The target is a phytocyanin domain-containing protein from the Solanaceae, and the sequence used here may be just one domain of it. The binder is a nanobody (VHH) of 116 residues.

Target sequence: MAGCATNLMYLFLILGLAAPTLATEYMVGGSVGWSLDANLQLWLNGKTFKVGDVLVFNYDPKLCNLVQVDITGYSTCLPTNILYIDDSGKTTITLSKAGVFYYISSLSNTCLDGLKITITVL

Starting nanobody: QLQLVESGGGLVQAGGSMRLSCAASGSFSLKHVGWHRQAPGKQRELVAAILGSGTFYDDSVKGRFTISRDNTKNTVYLQMNSLKVEDTAVYYCARYKQAGEPDDYWGQGTQVTVSS

Modelled complex:
């Protein structure tokens, strides 16, 4: 413990502060992004999502969009209950509560062709 | 504060046509909007939507109904042709939750009654 250089953990203990819990930011589909070219099931393998984590969907807005739906909309690709929609090309979702969440692309036949994902948040 | 007001409903004979209007107050975006309907004793269902540059129709109305938007009048329309008794419902206009606009908005509904 010297001078002006204090490691972050020691400073937290001196001030009575708990170390902050860092949220994990996930690029959905990895470097390929939110696209029919992504292997979304492979991307999901080994991931555990927690409250506070962030999902980033990167896509070409001329080819797809991002729609949050319920399980019926996910299963049928009919967005009968639209909970959220964005077509900007980059959609950032903060996972604010535990549960099961469903995302599709509703543009053209992209959902029927497989551009959809289920996210379970602990 | 966004308000959505539906109009144009009423009584029509089967095979007839009707146009519903949904006027939005203020300068809110109508980029993602839809028409839903609820028949007595049934759950509210999507009829048609404009989702950005794309349109979406329930299979039961495809080819008979057309959704459109006039941005200069801040109004969404539902043109309903070849109406059936099964189309009888209260029709609701909605503007969906989206980035930068965190709330859903729904109109009060307009009754459409199709007599045989």
């Amino acid at each position: 413990m010297a001078g002006c250089a204090t490691n972050l953990m020691y400073l937290f203990l001196i001030l009575g502060l708990a170390a902050p819990t860092l949220a994990t930011e996930y690029m959905v589909g990895g470097s390929v992004g939110w696209s029919l070219d992504a292997n979304l099931q492979l991307w999901l393998n080994g991931k555990t999502f927690k409250v506070g984590d962030v999902l980033v969907f990167n896509y070409d807005p001329k080819l797809c969009n991002l729609v949050q739906v319920d399980i019926t909309g996910y299963s049928t690709c009919l967005p009968t209950n639209i909970l959220y929609i964005d077509d900007s090309g980059k959609t950032t979702i903060t996972l604010s509560k535990a549960g099961v969440f469903y995302y599709i692309s509703s543009l053209s036949n992209t959902c029927l062709d497989g551009l959809k994902i289920t996210i379970t948040v602990l | 504060q966004l308000q959505l007001v539906e109009s144009g409903g009423g009584l029509v004979q089967a095979g007839g046509s009707m146009r519903l209007s949904c006027a939005a107050s203020g300068s809110f975006s109508l980029k993602h909007v839809g028409w839903h309907r609820q028949a007595p004793g049934k759950q509210r269902e999507l009829v048609a939507a404009i989702l950005g540059s794309g349109t979406f129709y329930d299979d039961s109305v495809k080819g008979r109904f057309t959704i459109s938007r006039d941005n200069t009048k801040n109004t969404v329309y539902l043109q309903m042709n070849s109406l059936k008794v099964e189309d009888t419902a209260v029709y609701y206009c909605a503007r969906y939750k989206q980035a930068g606009e965190p709330d859903d908005y729904w109109g009060q509904g307009t009754q459409v009654t199709v007599s045989s």

Residues are numbered sequentially along each chain, not by an antibody scheme. The site centres on target residues L78 to D87: a largely nonpolar loop carrying L78, P79, T80 and I82, then a strand from L83 to D86, then the acidic D87. The target's loop residues N65, S106 and L107 lie alongside. Nothing here has been measured, and all structures and effects on binding are a model's predictions.

In the starting nanobody, CDR1 places H32 against target I85 and D87, while K31 forms a salt bridge with that aspartate. In CDR2, L51 lies on target I82 and I85, and F56 on target L78 and P79. Framework L46 meets target P79 and T80. In CDR3, Y96 contacts target I82, Q98 contacts target I85, and A99 makes a backbone hydrogen bond to target Y84. The binder's K97 rests on that tyrosine and shares a main-chain hydrogen bond with target I85.

Each mutant carries one swap in the binder, made on the baseline, meaning the best design so far.

## Mutant 1: L51W

Versus the starting baseline, L51W is predicted to bind worse. The CDR2 leucine sits against target I82 and I85, a natural match of aliphatic side chains. With tryptophan the complex cannot be modelled reliably, so there are no new contacts to read, although the indole may simply be too large. L51 stays.

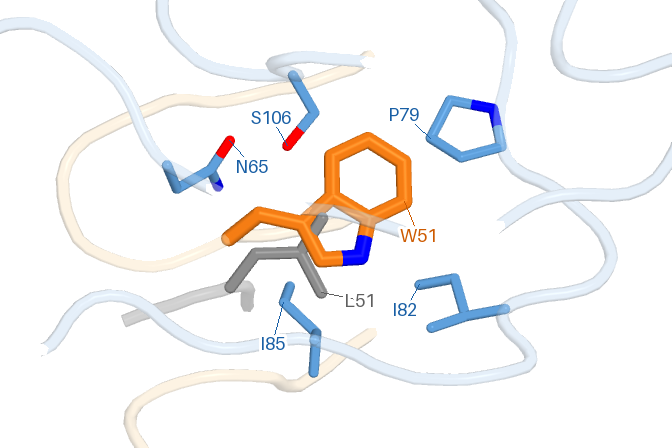
L51W near target N65, P79, I82, I85 and S106, with the old side chain in gray, the new one in orange and target residues in blue. Only one of the repeated predictions is pictured each time, with dashes for its possible hydrogen bonds; the text goes by what most predictions agree on, which may be fewer bonds.

## Mutant 2: H32F

Swapped into the baseline, H32F greatly boosts predicted binding. Histidine at this CDR1 position contacts target I85 and D87, and phenylalanine keeps both while also reaching D86. A nonpolar ring probably covers the isoleucine better than a polar imidazole, and costs less to take out of water. H32F is carried forward.

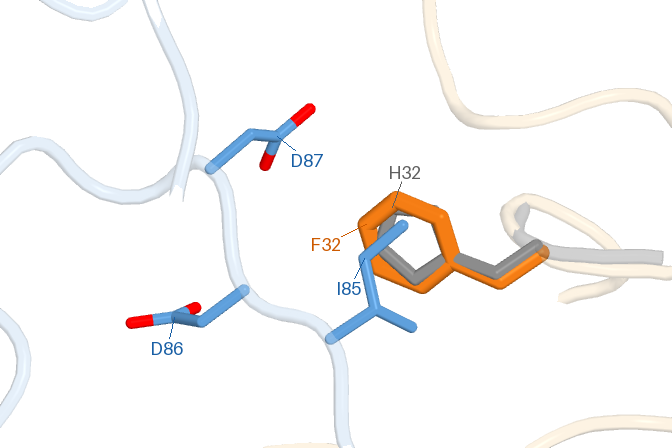
H32F with target I85, D86 and D87.

## Mutant 3: Y96F

With Y96F, the binder's predicted affinity rises. Either ring at this CDR3 position rests on target I82, so the contacts alone do not explain the gain. The swap removes only a hydroxyl, which may be poorly accommodated beside a hydrocarbon side chain. The baseline is now H32F/Y96F.

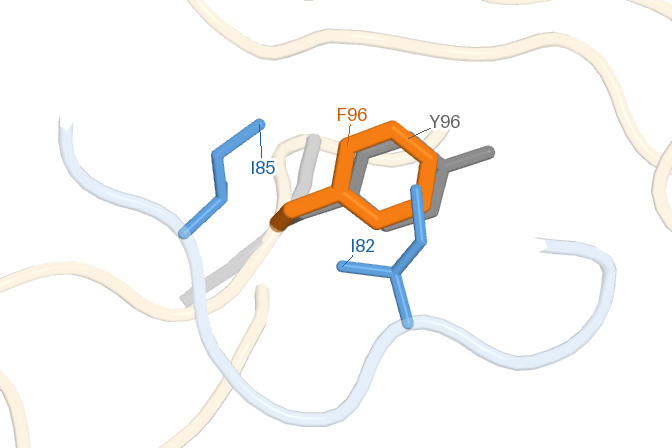
Y96F with target I82 and I85.

## Mutant 4: F32Y

F32Y is expected to strongly disfavor complex formation. The phenylalanine spans target I85, D86 and D87, whereas the tyrosine mutant has no dependable placement on the target. The added hydroxyl may be too polar or take up too much room, but no contacts are available to check this. F32 stays.

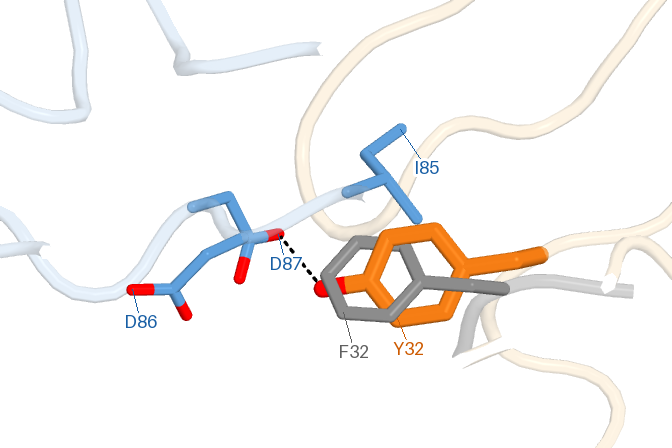
F32Y with target I85, D86 and D87.

## Mutant 5: A99D

Compared with the baseline, A99D is predicted to bind far worse. By now this CDR3 alanine only grazes target Y84, as does the aspartate. The visible loss is nearby, where the main-chain hydrogen bond between binder K97 and target I85 disappears. A negative charge close to the target's D86 may push the loop out of position. The swap is dropped.

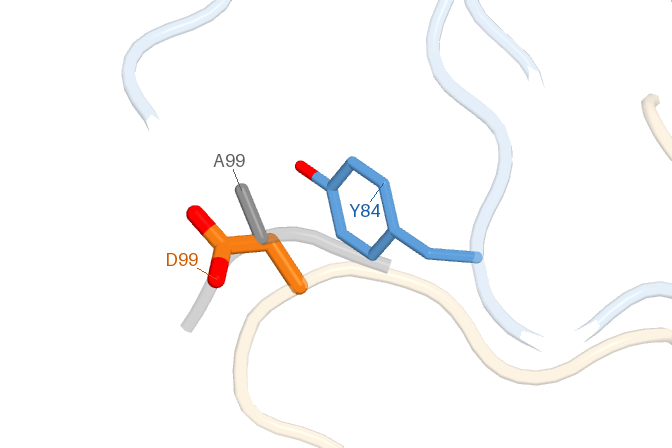
A99D beside target Y84.

## Mutant 6: F56I

Introduced into the baseline, F56I severely impairs modelled binding. At this stage the CDR2 ring covers target P79 and T80, while isoleucine reaches only P79. Aromatic faces often stack well on proline, and a branched side chain probably cannot supply that broad surface, despite being hydrophobic too. F56 is retained.

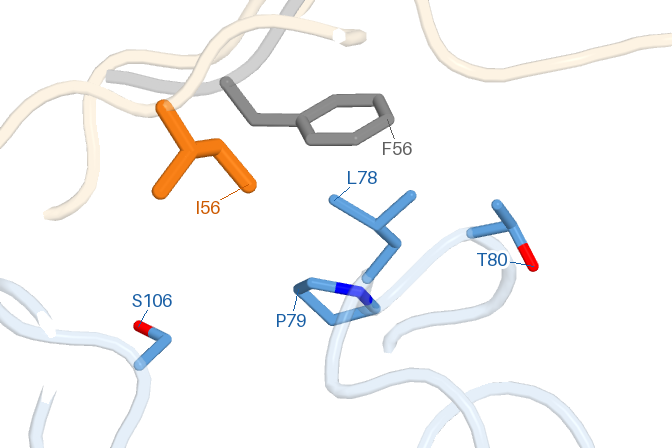
F56I with target L78, P79, T80 and S106.

## Mutant 7: Q98L

When the binder takes Q98L, its computed affinity falls sharply. In the baseline, this CDR3 glutamine lightly brushes target Y84 and I85, and leucine brushes only Y84. So small a change hardly accounts for the loss. Perhaps the polar amide suits a partly exposed position or supports the loop's shape. Q98 stays.

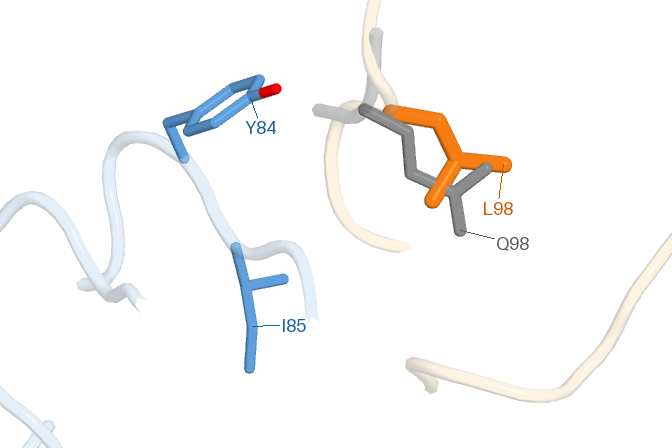
Q98L with target Y84 and I85.

## Mutant 8: A99P

A99P is predicted to favor complex formation. Where alanine makes only glancing contact with target Y84, proline settles against both Y84 and D86. Its compact, uncharged ring adds contact surface, and its restricted backbone may suit the bend of CDR3. The baseline becomes H32F/Y96F/A99P.

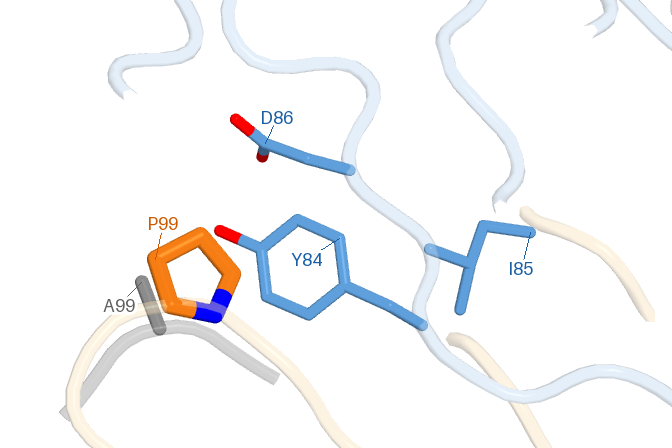
A99P with target Y84, I85 and D86.

## Mutant 9: G54N

Against the baseline, G54N binds far worse in the prediction. This CDR2 glycine scarcely reaches target L107, and asparagine makes fuller contact with it, so more contact need not mean a better design. The amide is a poor partner for leucine, and the loop may need the backbone angles or the clearance that glycine allows. G54 is kept.

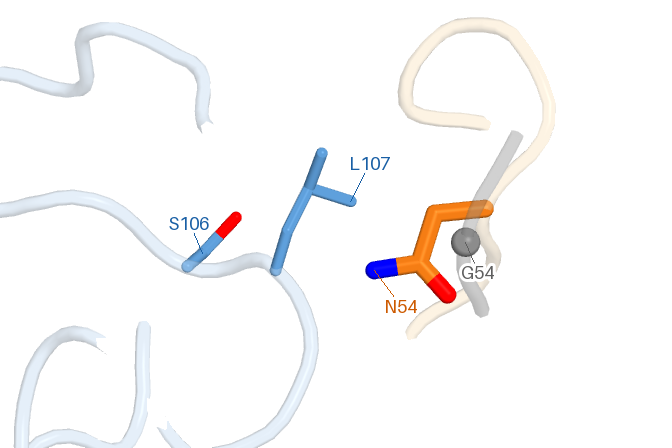
G54N with target S106 and L107.

## Mutant 10: P99H

Placed in the baseline, P99H greatly weakens predicted binding. Histidine still lies against target Y84 and adds a hydrogen bond to it, but loses proline's contact with target D86. The new bond apparently does not make up for fitting a larger, polar ring into this part of CDR3. P99 remains.

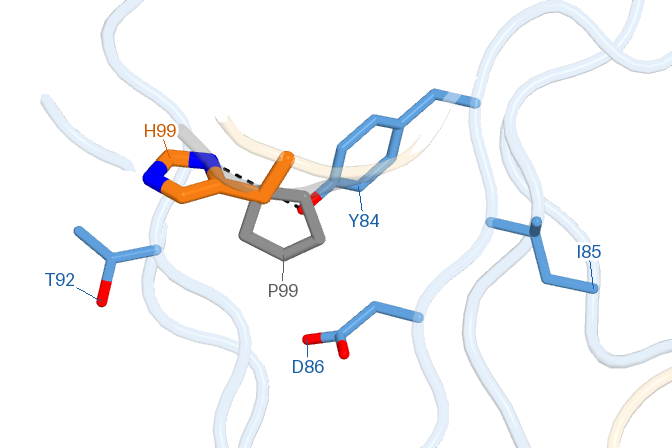
P99H with target Y84, I85, D86 and T92.

## Mutant 11: L30I

With L30I, the binder's expected affinity falls. Neither side chain at this CDR1 position keeps a consistent contact with the target, so the interface offers no explanation. Isoleucine branches closer to the backbone, which might disturb the loop that presents the binder's K31 and F32. L30 stays.

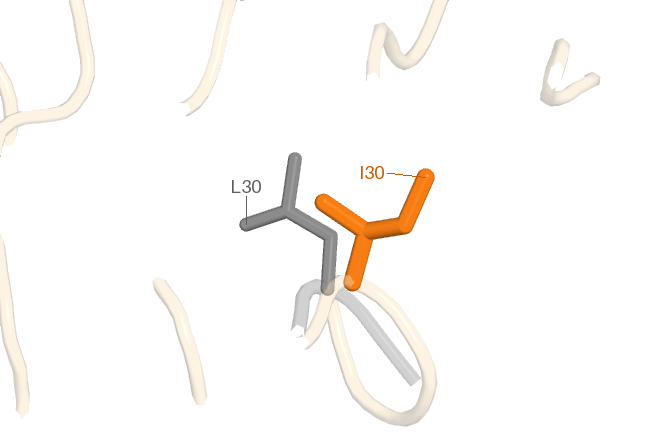
L30I, with no target residue close enough to draw.

## Mutant 12: Q98W

Q98W is expected to weigh heavily against complex formation. Tryptophan only skims target Y84 and I85, just as glutamine does, so the contacts leave the loss unexplained. Since leucine also fares badly here, this CDR3 position may prefer a flexible polar side chain to a hydrophobic one. Q98 is again retained.

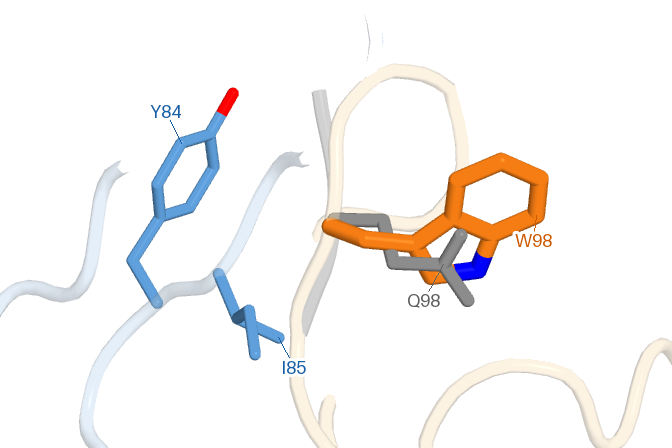
Q98W with target Y84 and I85.

## Mutant 13: D104T

Versus the baseline, D104T is predicted to bind better. Neither residue at this CDR3 position has a lasting contact with the target, so any reason is indirect. Removing a negative charge could ease the approach to target D86 and D87, or threonine could help shape the loop. The baseline is now H32F/Y96F/A99P/D104T.

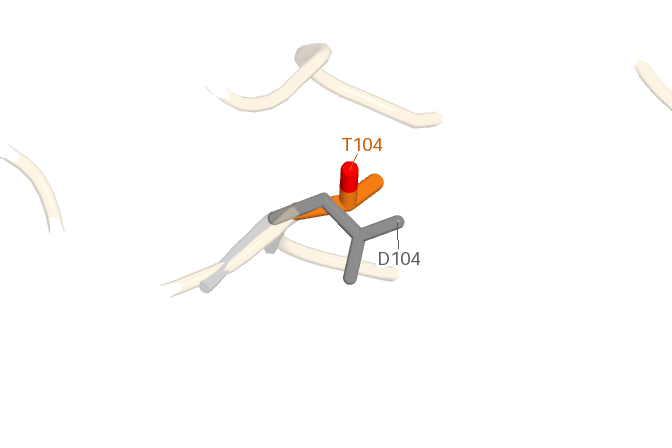
D104T, with no target residue near enough to be shown.

## Mutant 14: L51F

Swapped into the baseline, L51F badly impairs computed binding. Phenylalanine keeps leucine's contacts with target I82 and I85 and extends to P79. Taken with L51W, this suggests that leucine already fills the space beneath CDR2, and that a rigid aromatic ring crowds it. L51 stays.

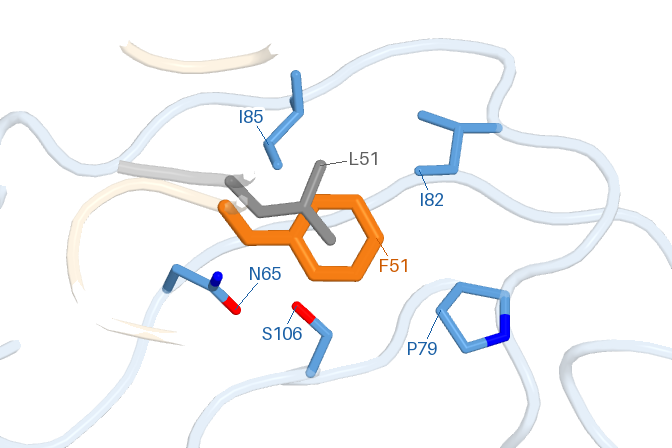
L51F with target N65, P79, I82, I85 and S106.

## Mutant 15: G54V

Once the binder carries G54V, its predicted affinity drops steeply. Glycine's faint contact with target L107 gives way to an equally faint one with S106, and over in CDR1, binder F32 loses target D86. That distant loss suggests a shift in how the nanobody sits. Both a polar and a nonpolar replacement fare poorly, pointing to a need for glycine's small size or backbone freedom. G54 remains.

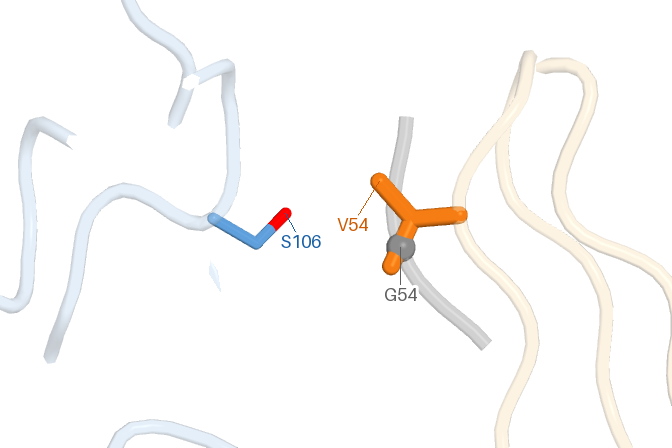
G54V near target S106, with the old binder laid onto the new pose.

## Mutant 16: F32Y

Tried on the current baseline, F32Y is predicted to strongly disfavor complex formation. This time the contacts can be read: tyrosine keeps phenylalanine's hold on target I85, D86 and D87, and adds hydrogen bonds to the backbone and side chain of D87. These bonds may not repay the cost of stripping water from the hydroxyl and its partners, or of making room for it. F32 is kept.

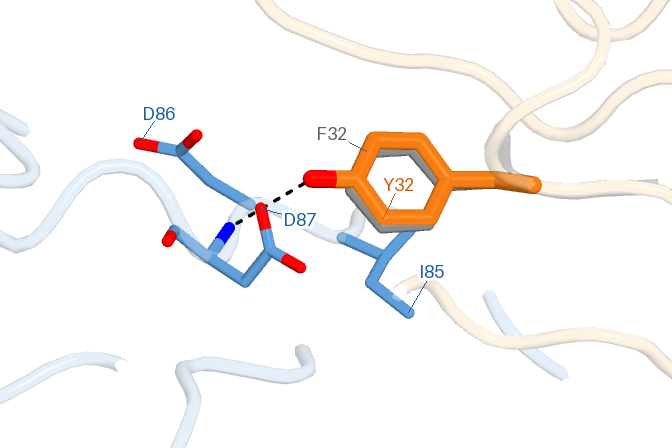
F32Y beside target I85, D86 and D87.

## Mutant 17: P99W

Relative to the baseline, P99W is modelled as binding far worse. Tryptophan keeps target Y84 but trades D86 for T92 and I93, while binder F56 gains contact with target T80. As with histidine, a large ring seems to fit poorly here, and the new contacts may reflect a displaced binder. P99 stays.

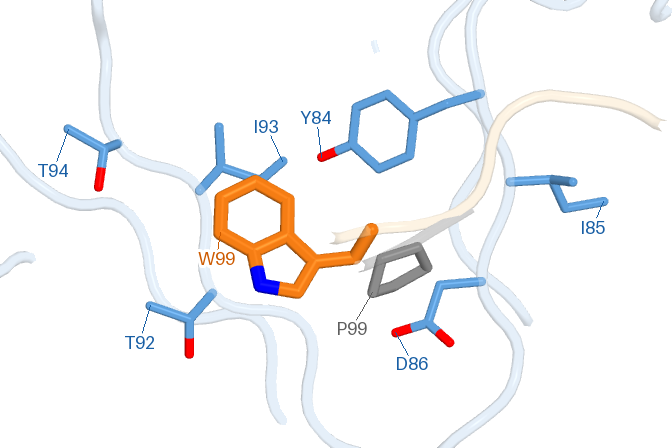
P99W with target Y84, I85, D86, T92, I93 and T94.

## Mutant 18: P99G

Put into the baseline, P99G leaves predicted binding about the same. Glycine gives up proline's contact surface on target Y84 and D86 and instead makes a backbone hydrogen bond to Y84. These two compact residues may accommodate the bend in CDR3 by different means, one by rigidity and the other by flexibility. With no clear gain, P99 remains.

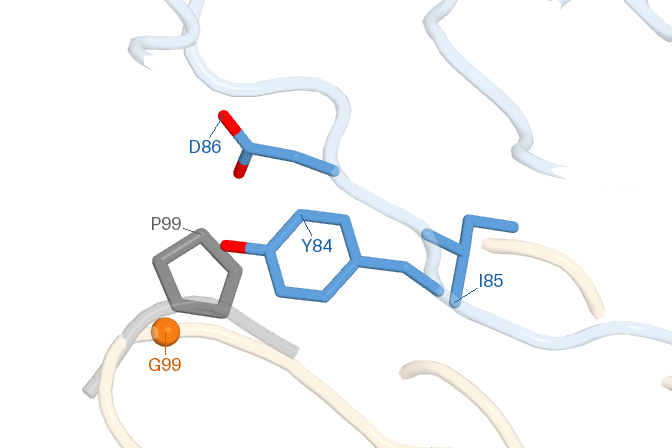
P99G with target Y84, I85 and D86.

## What this target wants

The best design overall is H32F/Y96F/A99P/D104T. It is predicted to bind far better than the starting nanobody, and its interface is modelled with confidence.

Final nanobody: QLQLVESGGGLVQAGGSMRLSCAASGSFSLKFVGWHRQAPGKQRELVAAILGSGTFYDDSVKGRFTISRDNTKNTVYLQMNSLKVEDTAVYYCARFKQPGEPDTYWGQGTQVTVSS

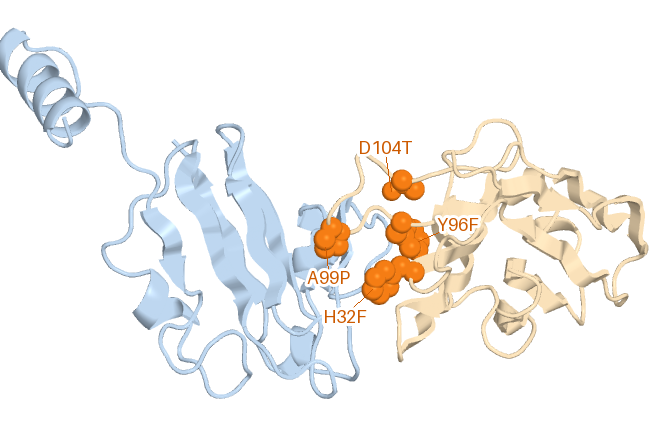
The whole final complex, with the target in pale blue, the binder in pale orange and the side chains that differ from the start as orange spheres.

The predictions favor a closely fitted nonpolar surface over target I82 and I85, made of phenylalanine at binder positions 32 and 96 and leucine at 51. They also favor an aromatic ring at binder position 56, which in the final design covers target L78 and P79. Around this core, binder K31 pairs with target D87, binder L46 meets target T80, and binder K97 lies on target Y84 while bonding to the backbone of I85. These supporting residues are never swapped, so their side-chain preferences are untested.

In the binder's loops, the predictions favor proline or glycine at 99 and threonine over aspartate at 104, while keeping G54, Q98 and L30. They argue against tyrosine at 32 or 96, aromatic bulk at 51, isoleucine at 30 or 56, a side chain at 54, hydrophobic replacements at 98, and an acid or a large ring at 99. On this target, extra contacts and hydrogen bonds often accompany worse predicted binding, and the size and polarity of each side chain appear to be the better guide.